Designing a nanobody against an NAD(P)-binding domain-containing protein from Hymenobacter

A phenylalanine in the middle of a hydrophobic beta strand is the most distinctive residue of this site. It belongs to an NAD(P)-binding domain-containing protein from Hymenobacter, of which the sequence here may be a single domain. All structures and binding effects below are computed, not measured.

Target: MKIGIIGTGPVGGSLAKNLAALGHQVKVTNTRQPTELARKAQELGASPATLPDVVQDVDLVFIAVPFKVLAEFPKDLFRSLPPR

Starting nanobody: QVQLQESGGGLVQAGDSLRLSCAASGRILSIILMGWFRQAPGKEREFVAASGRETYYADSVKGRFTISRNNAKNTVYLQMNSLKPEDTAVYYCVALQRLPTGDEDTALFVIYWGQGTQVTVSS

Structure prediction before any mutation:
């Protein structure tokens, strides 16, 4: 499957690593600097992506974020998701 | 896991009302937001309305559409009044389910989409 993951903390990172190890195509993003994201994605066996790109052409999206940021989740993210 | 079933679409005339429903079923743990997107022919999918901690509407539907939920039935409704031809689209239900984690400071969610229901508004 093609999987997008928003958040590369302990939960999101573990999920990305496990799904990539099972042979899924995993894209990850966070709000960090792009160079840190690329290195972390490589460690997880995943591909780095921007927030809009992480939800493009994927079968499933997971969101793993600190509770305090959930209410500020951008509406435009949902506009980019394909119907599945 | 979770399946979303939309209903209530159809063909109506400008000025009419319709009410869309979307029921979630399957492995339901904690649905924290349900909402609606729409996609007109030749256009990108756009946000319409969502009901979660708060209620949100796209500017193009404010005052005409009302979203509501029945949490006991895991069902969201979209009351669409004063319909215009520009509202013609496939309407998709969306749900955000929270999944358990071992980390109490981290929220994990998955997004589910419905198959869509056609709304056609003729002049």
């Amino acid at each position: 499957m093609k999987i997008g993951i928003i958040g590369t903390g302990p939960v999101g990172g573990s999920l990305a690593k496990n799904l990539a190890a099972l042979g899924h195509q995993v894209k990850v993003t966070n709000t960090r600097q792009p160079t840190e994201l690329a290195r972390k994605a490589q460690e997880l066996g995943a591909s780095p992506a921007t927030l809009p790109d992480v939800v493009q052409d994927v079968d499933l999206v997971f969101i793993a974020v600190p509770f305090k940021v959930l209410a500020e989740f951008p509406k435009d993210l949902f506009r980019s998701l394909p119907p599945r | 896991q979770v399946q979303l079933q939309e209903s209530g679409g159809g063909l109506v005339q400008a000025g009419d009302s319709l009410r869309l429903s979307c029921a979630a079923s399957g492995r339901i743990l904690s649905i924290i937001l349900m909402g609606w997107f729409r996609q007109a022919p030749g256009k990108e999918r756009e946000f319409v309305a969502a009901s979660g901690r708060e209620t949100y509407y796209a500017d193009s539907v404010k005052g005409r559409f009302t979203i509501s939920r029945n949490n006991a039935k895991n069902t969201v409704y979209l009351q669409m009044n004063s319909l215009k031809p520009e509202d013609t689209a496939v309407y998709y239900c969306v749900a955000l389910q929270r999944l358990p984690t071992g980390d109490e400071d981290t929220a994990l969610f998955v997004i589910y989409w419905g198959q869509g229901t056609q709304v056609t508004v003729s002049s």

Numbering runs sequentially along each chain and follows no antibody scheme. The phenylalanine is target Phe62, and the binder's CDR3 lies alongside its strand. Binder Asp105, Ala107, Phe109 and Ile111 make backbone hydrogen bonds with target Phe67, Val65, Ile63 and Val61, respectively. Each mutant is built on the best design so far and compared with it. Residues are the binder's unless labelled as the target's.

The first mutant is Leu99Val, at a CDR3 leucine that rests against target Phe62. The substitution is predicted to be harmful. No reliable bound structure emerges, but valine may be too short to reach the ring.

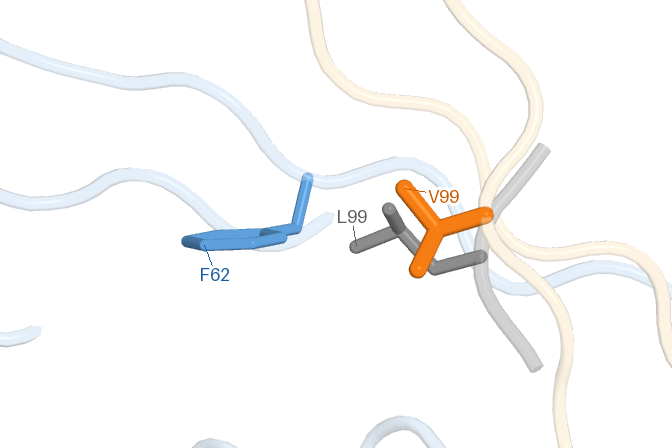
Leu99Val beside target Phe62, with the old side chain gray, the new one orange and the target blue. These views use one predicted model apiece and draw its polar contacts as dashes; the description keeps to bonds found in a majority of the models.

Glu104Thr and Leu108Trp come together in CDR3. Glu104 only grazes target Phe67, while Leu108 sits among target Val11, Phe62 and Ala64. The modelled interaction gets much weaker, and the binder's placement becomes uncertain. Tryptophan may be too large for this patch between helix and strand, though the two effects cannot be separated.

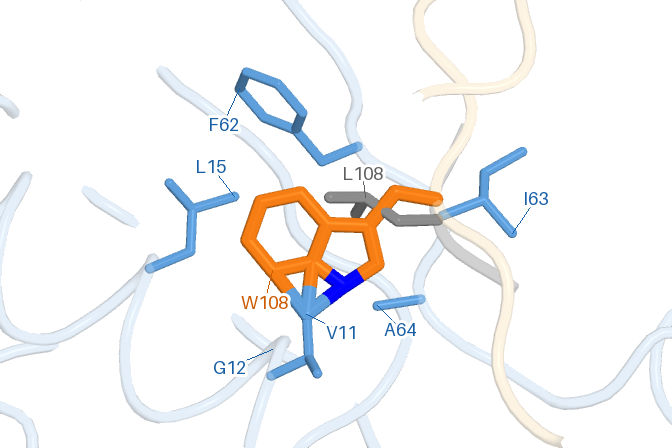
Leu108Trp with target Val11, Leu15, Phe62 and Ala64.

Thr101Leu replaces a CDR3 threonine that leans on target Val11. It is predicted to be tolerated, with no clear gain, and is not kept. Leucine only brushes that valine, while Thr106 and Phe109 pick up target Val65 and Leu108 reaches target Leu15. These shifts may cancel out.

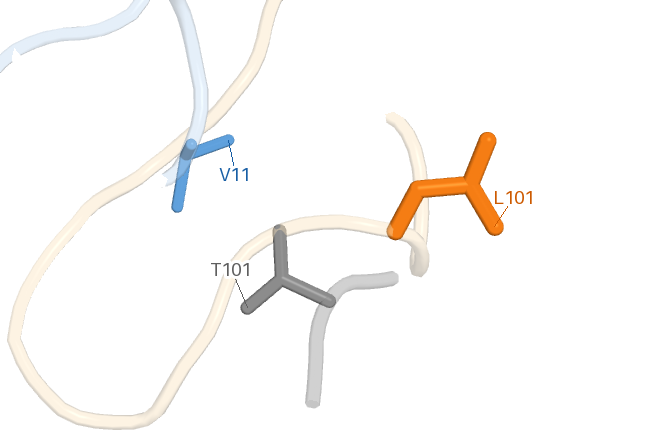
Thr101Leu beside target Val11.

Asp103Leu and Leu108Met change two CDR3 residues touching target Val11, with Leu108 also meeting target Phe62 and Ala64. The pair is predicted to be damaging, and no dependable contacts are available to explain why. Position 103 may prefer a polar side chain, but neither substitution is isolated.

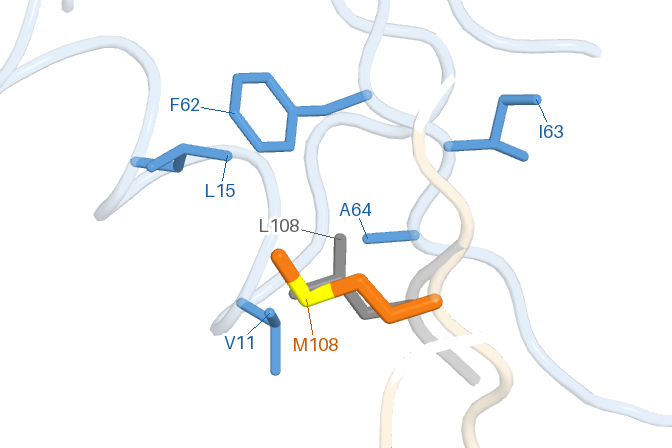
Leu108Met with target Val11, Leu15, Phe62 and Ala64.

Leu99Pro returns to the leucine against target Phe62. The modelled interaction weakens, leaving no well-defined complex. Proline restricts the backbone and, like valine, lacks leucine's reach, which could account for both results.

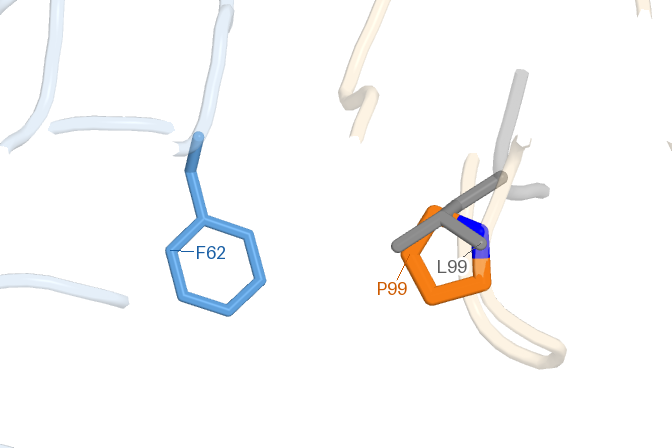
Leu99Pro beside target Phe62.

Val110Phe enlarges another CDR3 residue lying against target Phe62. This is predicted to be harmful. The new ring cannot be placed with confidence; plausibly, the paired strands leave room for a compact, strand-favoring valine but little more.

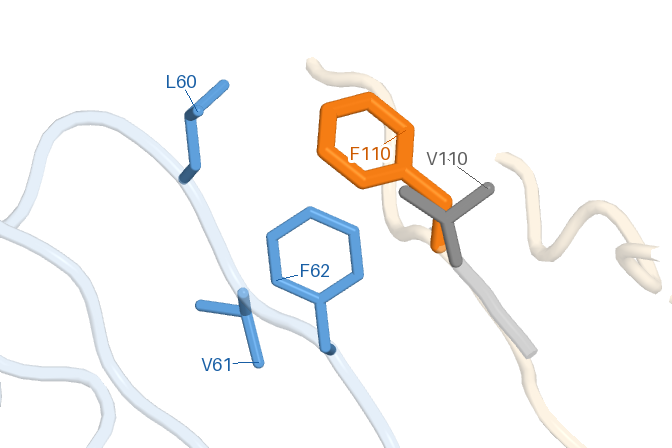
Val110Phe with target Leu60, Val61 and Phe62.

Ile111Leu alters the CDR3 residue that bonds to the backbone of target Val61 and contacts target Val61, Ile63 and Leu81. It is predicted to be advantageous and is carried forward. Leucine keeps the hydrogen bond and gives up only target Ile63, while framework Phe37 gains target Leu81. Moving the branch point away from the backbone may let the neighboring hydrophobic groups settle together better.

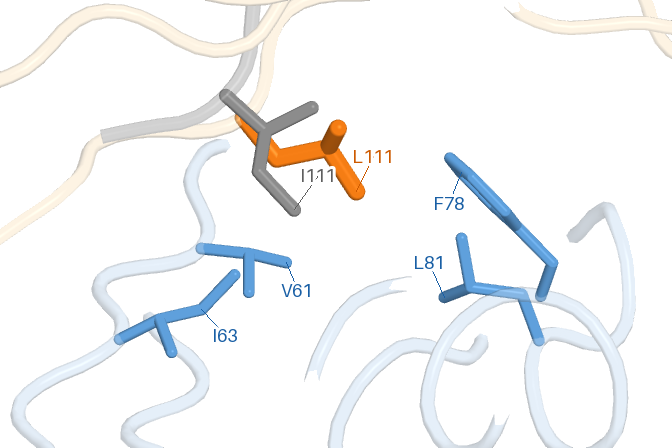
Ile111Leu with target Val61, Ile63, Phe78 and Leu81.

Leu108Ile and Phe109Trp alter adjacent CDR3 residues, the first facing target Val11, Phe62 and Ala64, the second target Ile63 and Leu70. Together they are predicted to be strongly damaging. No trustworthy arrangement results, so branching near the backbone at 108 and extra bulk at 109 are both possible causes.

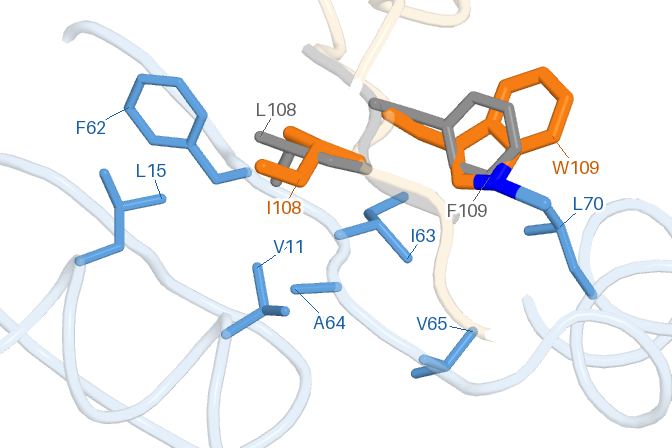
Leu108Ile and Phe109Trp with target Val11, Phe62, Ile63, Ala64 and Leu70.

Leu108Tyr and Leu111Tyr replace the leucine on target Val11, Phe62 and Ala64 and the one on target Val61 and Leu81. The modelled interaction becomes far weaker, with no settled binding geometry. Rigid rings with polar tips probably suit one or both hydrophobic patches poorly.

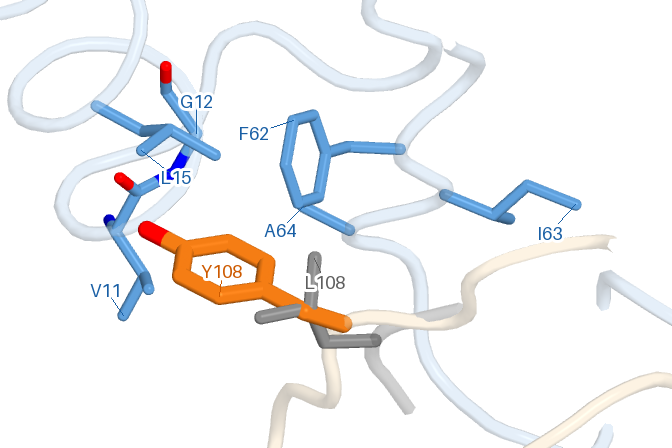
Leu108Tyr with target Val11, Gly12, Leu15 and Phe62.

Leu108Val, on its own, shortens the side chain among target Val11, Phe62 and Ala64. It is predicted to be harmful. Valine only skims those residues and target Ile63, and Leu111 loses its packing against target Val61. Being hydrophobic is apparently not enough at 108, where length also seems to matter.

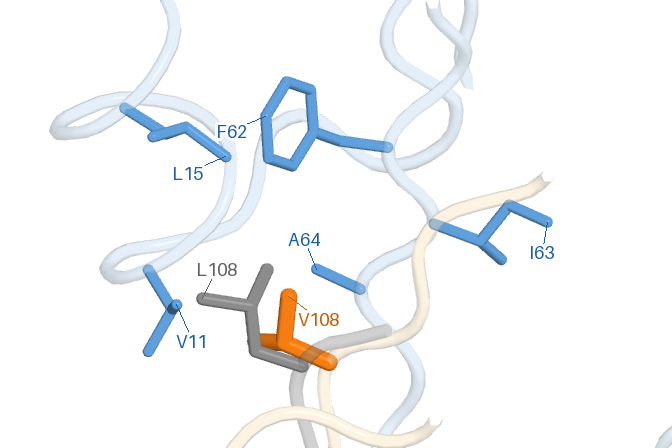
Leu108Val with target Val11, Phe62, Ile63 and Ala64.

Asp103Ser, at the aspartate against target Val11, is paired with Leu108Tyr in the patch of target Val11, Phe62 and Ala64. This mutant is predicted to be very damaging, and its contacts cannot be assigned. Every mutant with a ring at 108 has fared badly, suggesting crowding, although each carries a second substitution.

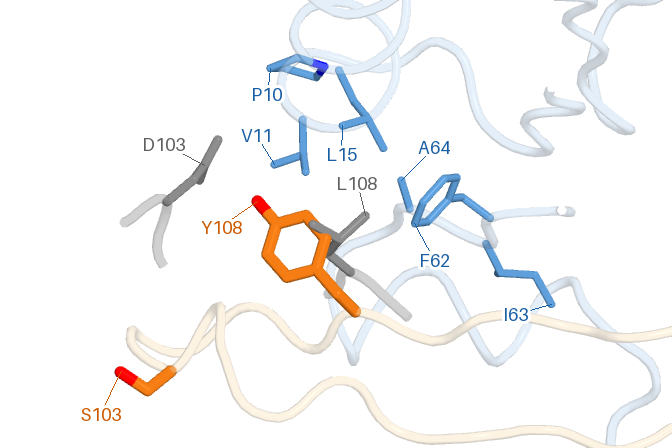
Asp103Ser and Leu108Tyr with target Pro10, Val11, Phe62 and Ala64.

Thr101Asn and Asp103His both lie near target Val11, which Asp103 contacts and Thr101 now only grazes. The modelled interaction gets stronger, and both join the best design so far. The new residues touch that valine much as the old ones did, while Phe109 shifts its packing from target Ile63 to target Val65. The contacts explain little, though removing a negative charge beside a hydrophobic surface while staying polar might help.

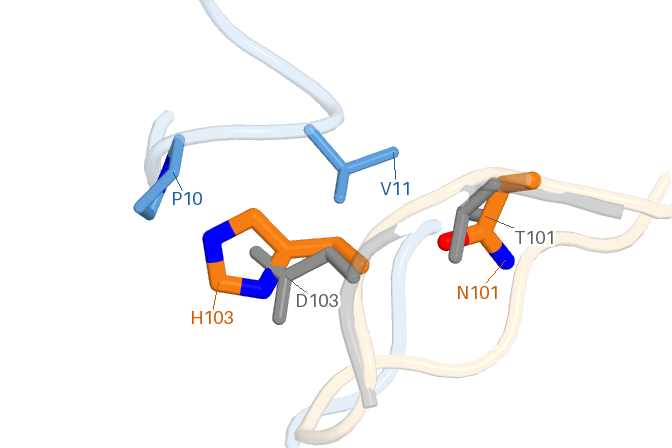
Thr101Asn and Asp103His with target Pro10 and Val11.

Asp105Met comes with Leu108Met. In CDR3, Asp105 holds target Phe67 through a backbone hydrogen bond, and Leu108 still meets target Val11, Phe62 and Ala64. The pair is predicted to be helpful and is kept. Both methionines preserve those interactions, with Met105 adding packing against target Phe67 and Met108 adding target Ile63. In the framework, Arg45 bonds to the backbone of target Val55, Glu44 meets target Gln56 but nears the like-charged target Asp53, and Trp113 leaves target Val58 and Val61. Flexible, nonpolar methionines may follow this surface well. Since Leu108Met also appeared in an unfavorable pair, it cannot be credited alone.

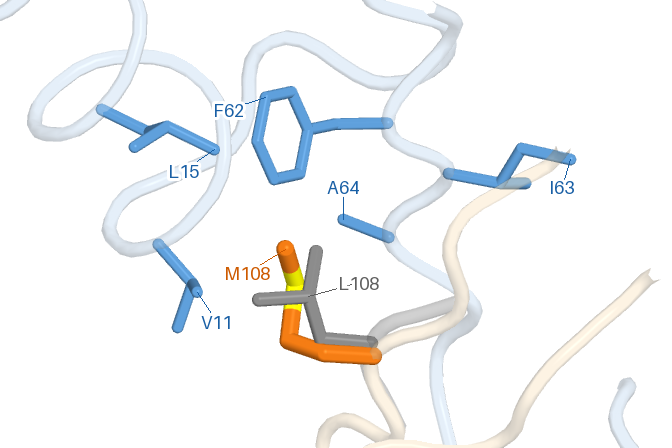
Leu108Met with target Val11, Phe62, Ile63 and Ala64.

Ala58Leu changes a CDR2 alanine against target Pro83, and Glu104Thr a glutamate now just brushing target Pro10. The result is a much weaker modelled interaction. Leu58 finds no stable contact, and Thr104 only skims target Phe67. Leu33 in CDR1 gains target Pro74, but framework Arg45 and Phe47 lose hydrogen bonds to target Val58 and Pro82, and Glu46 leaves target Pro83. The larger residue at 58 may push that target loop away, though Thr104 could contribute.

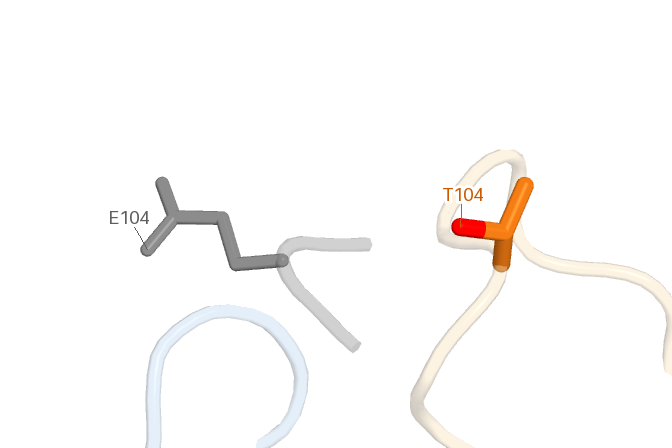
Glu104Thr, with the old binder laid onto the new pose and no target residue close enough to be drawn.

Ala107Asp replaces the CDR3 alanine that bonds to the backbone of target Val65 and nestles against target Phe67 and Leu70. It is predicted to be severely damaging. No convincing complex forms in the model, probably because burying a carboxylate among these nonpolar groups is costly and aspartate is poorly suited to strands.

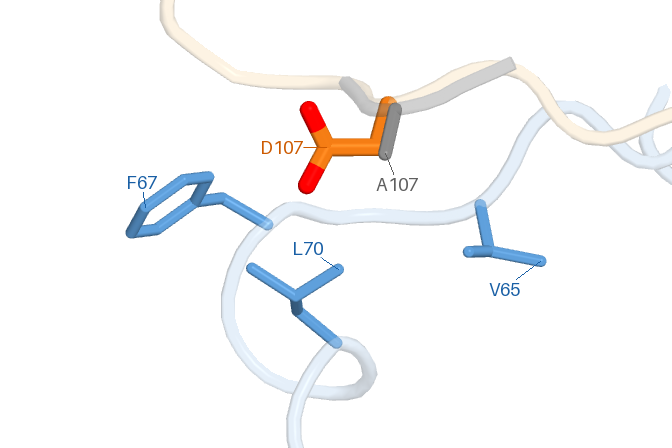
Ala107Asp with target Val65, Phe67 and Leu70.

Phe109Ile removes the ring now contacting target Val65, Leu70 and Phe73. The modelled interaction weakens sharply. Isoleucine keeps the backbone bond to target Ile63 and touches target Ile63 and Leu70, but loses target Val65 and Phe73. Elsewhere, Leu33 and Arg98 gain contacts while Glu44 and Arg45 lose some. Strand pairing alone seems insufficient without the ring's reach across this hydrophobic cluster.

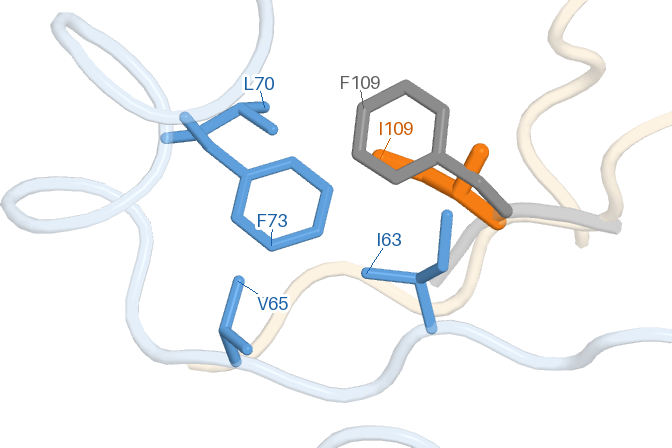
Phe109Ile with target Ile63, Val65, Leu70 and Phe73.

Thr106Ser takes a methyl group from the CDR3 residue against target Val11 and Ala64. This is predicted to be harmful. Serine makes only glancing contact with target Val65, Pro66 and Phe67, while Met105 loses its packing on target Phe67 and Met108 on target Ile63. The methyl probably helps seat this whole stretch.

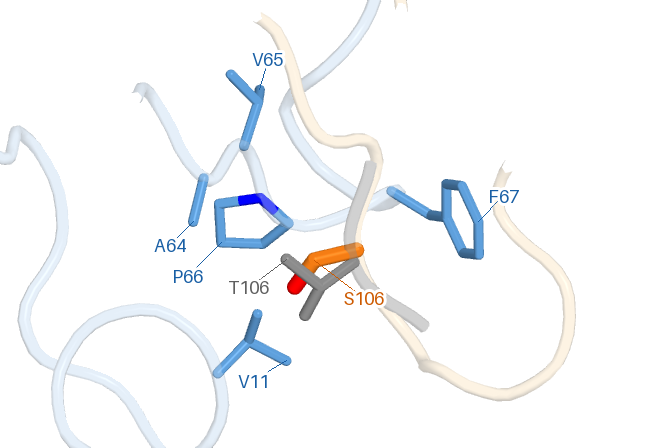
Thr106Ser with target Val11, Ala64, Val65, Pro66 and Phe67.

Ala107Thr and Phe109Leu alter the alanine on target Phe67 and Leu70 and the ring on target Val65, Leu70 and Phe73. The combination is predicted to be highly damaging, and the binding mode is unresolved. Threonine may crowd its site, or leucine may lack the ring's reach.

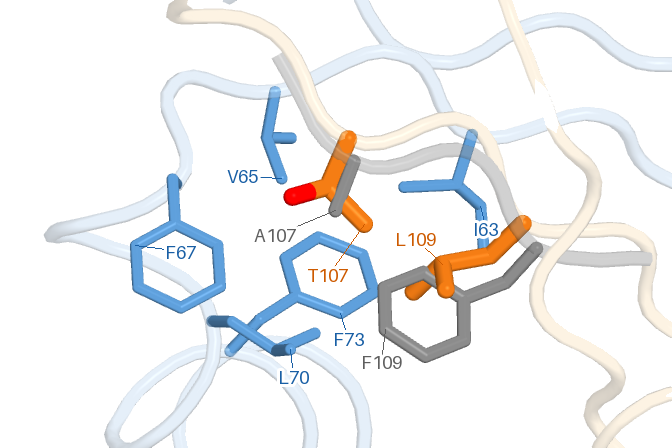
Ala107Thr and Phe109Leu with target Val65, Phe67, Leu70 and Phe73.

Glu104Pro and Thr106Glu replace the glutamate grazing target Pro10 and the threonine on target Val11 and Ala64. The modelled interaction gets far weaker. Pro104 only brushes target Phe67, yet Glu106 contacts target Gly9, Pro10, Val11, Val65 and Pro66 and bonds to the backbone of target Val11. Arg45 loses its bond to target Val55. The cost of burying a charge, or strain from proline, may outweigh the added contacts.

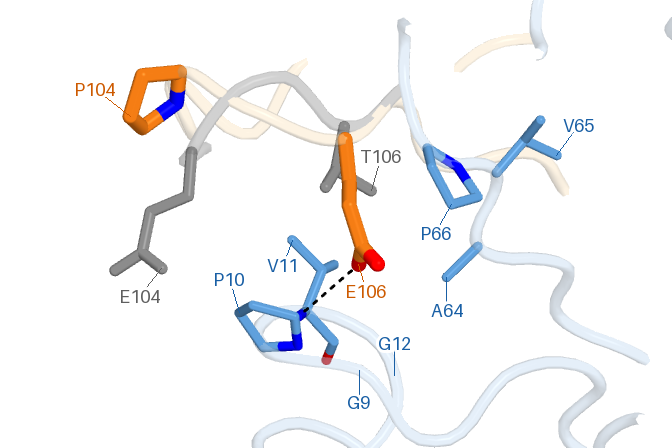
Glu104Pro and Thr106Glu with target Gly9, Pro10, Val11, Val65 and Pro66.

The best design overall carries Thr101Asn, Asp103His, Asp105Met, Leu108Met and Ile111Leu. Its modelled interaction is much stronger than that of the starting nanobody, and its interface is predicted with confidence.

Final nanobody: QVQLQESGGGLVQAGDSLRLSCAASGRILSIILMGWFRQAPGKEREFVAASGRETYYADSVKGRFTISRNNAKNTVYLQMNSLKPEDTAVYYCVALQRLPNGHEMTAMFVLYWGQGTQVTVSS

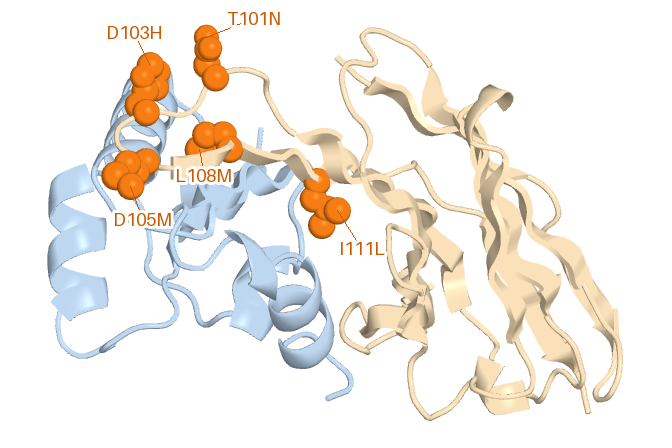
The whole final complex, with the target pale blue, the binder pale orange and side chains that differ from the start as orange spheres.

The predictions favor a binder whose CDR3 pairs with the target strand through the backbone at 105, 107, 109 and 111 and covers it with closely fitted, mostly nonpolar side chains. On one face, that means a small alanine at 107, phenylalanine at 109 and leucine at 111. On the other, it means threonine at 106, leucine or methionine at 108 and a compact valine at 110, around target Val11, Phe62 and Ala64. Asparagine at 101, histidine at 103 and methionine at 105 are favored too, though only as members of pairs. Outside CDR3, Phe37 and Phe47 cover target Phe78, while Arg45, Glu46 and a small Ala58 meet the target's loops.

The predictions argue against shortening 99, 106 or 108, removing the ring at 109, adding one at 110, or putting aspartate at 107. Less directly, the double mutants warn against rings at 108, bulk at 58 and charge at 106. On this hydrophobic site, the fit of a side chain appears to matter more than its size or how much of the target it touches.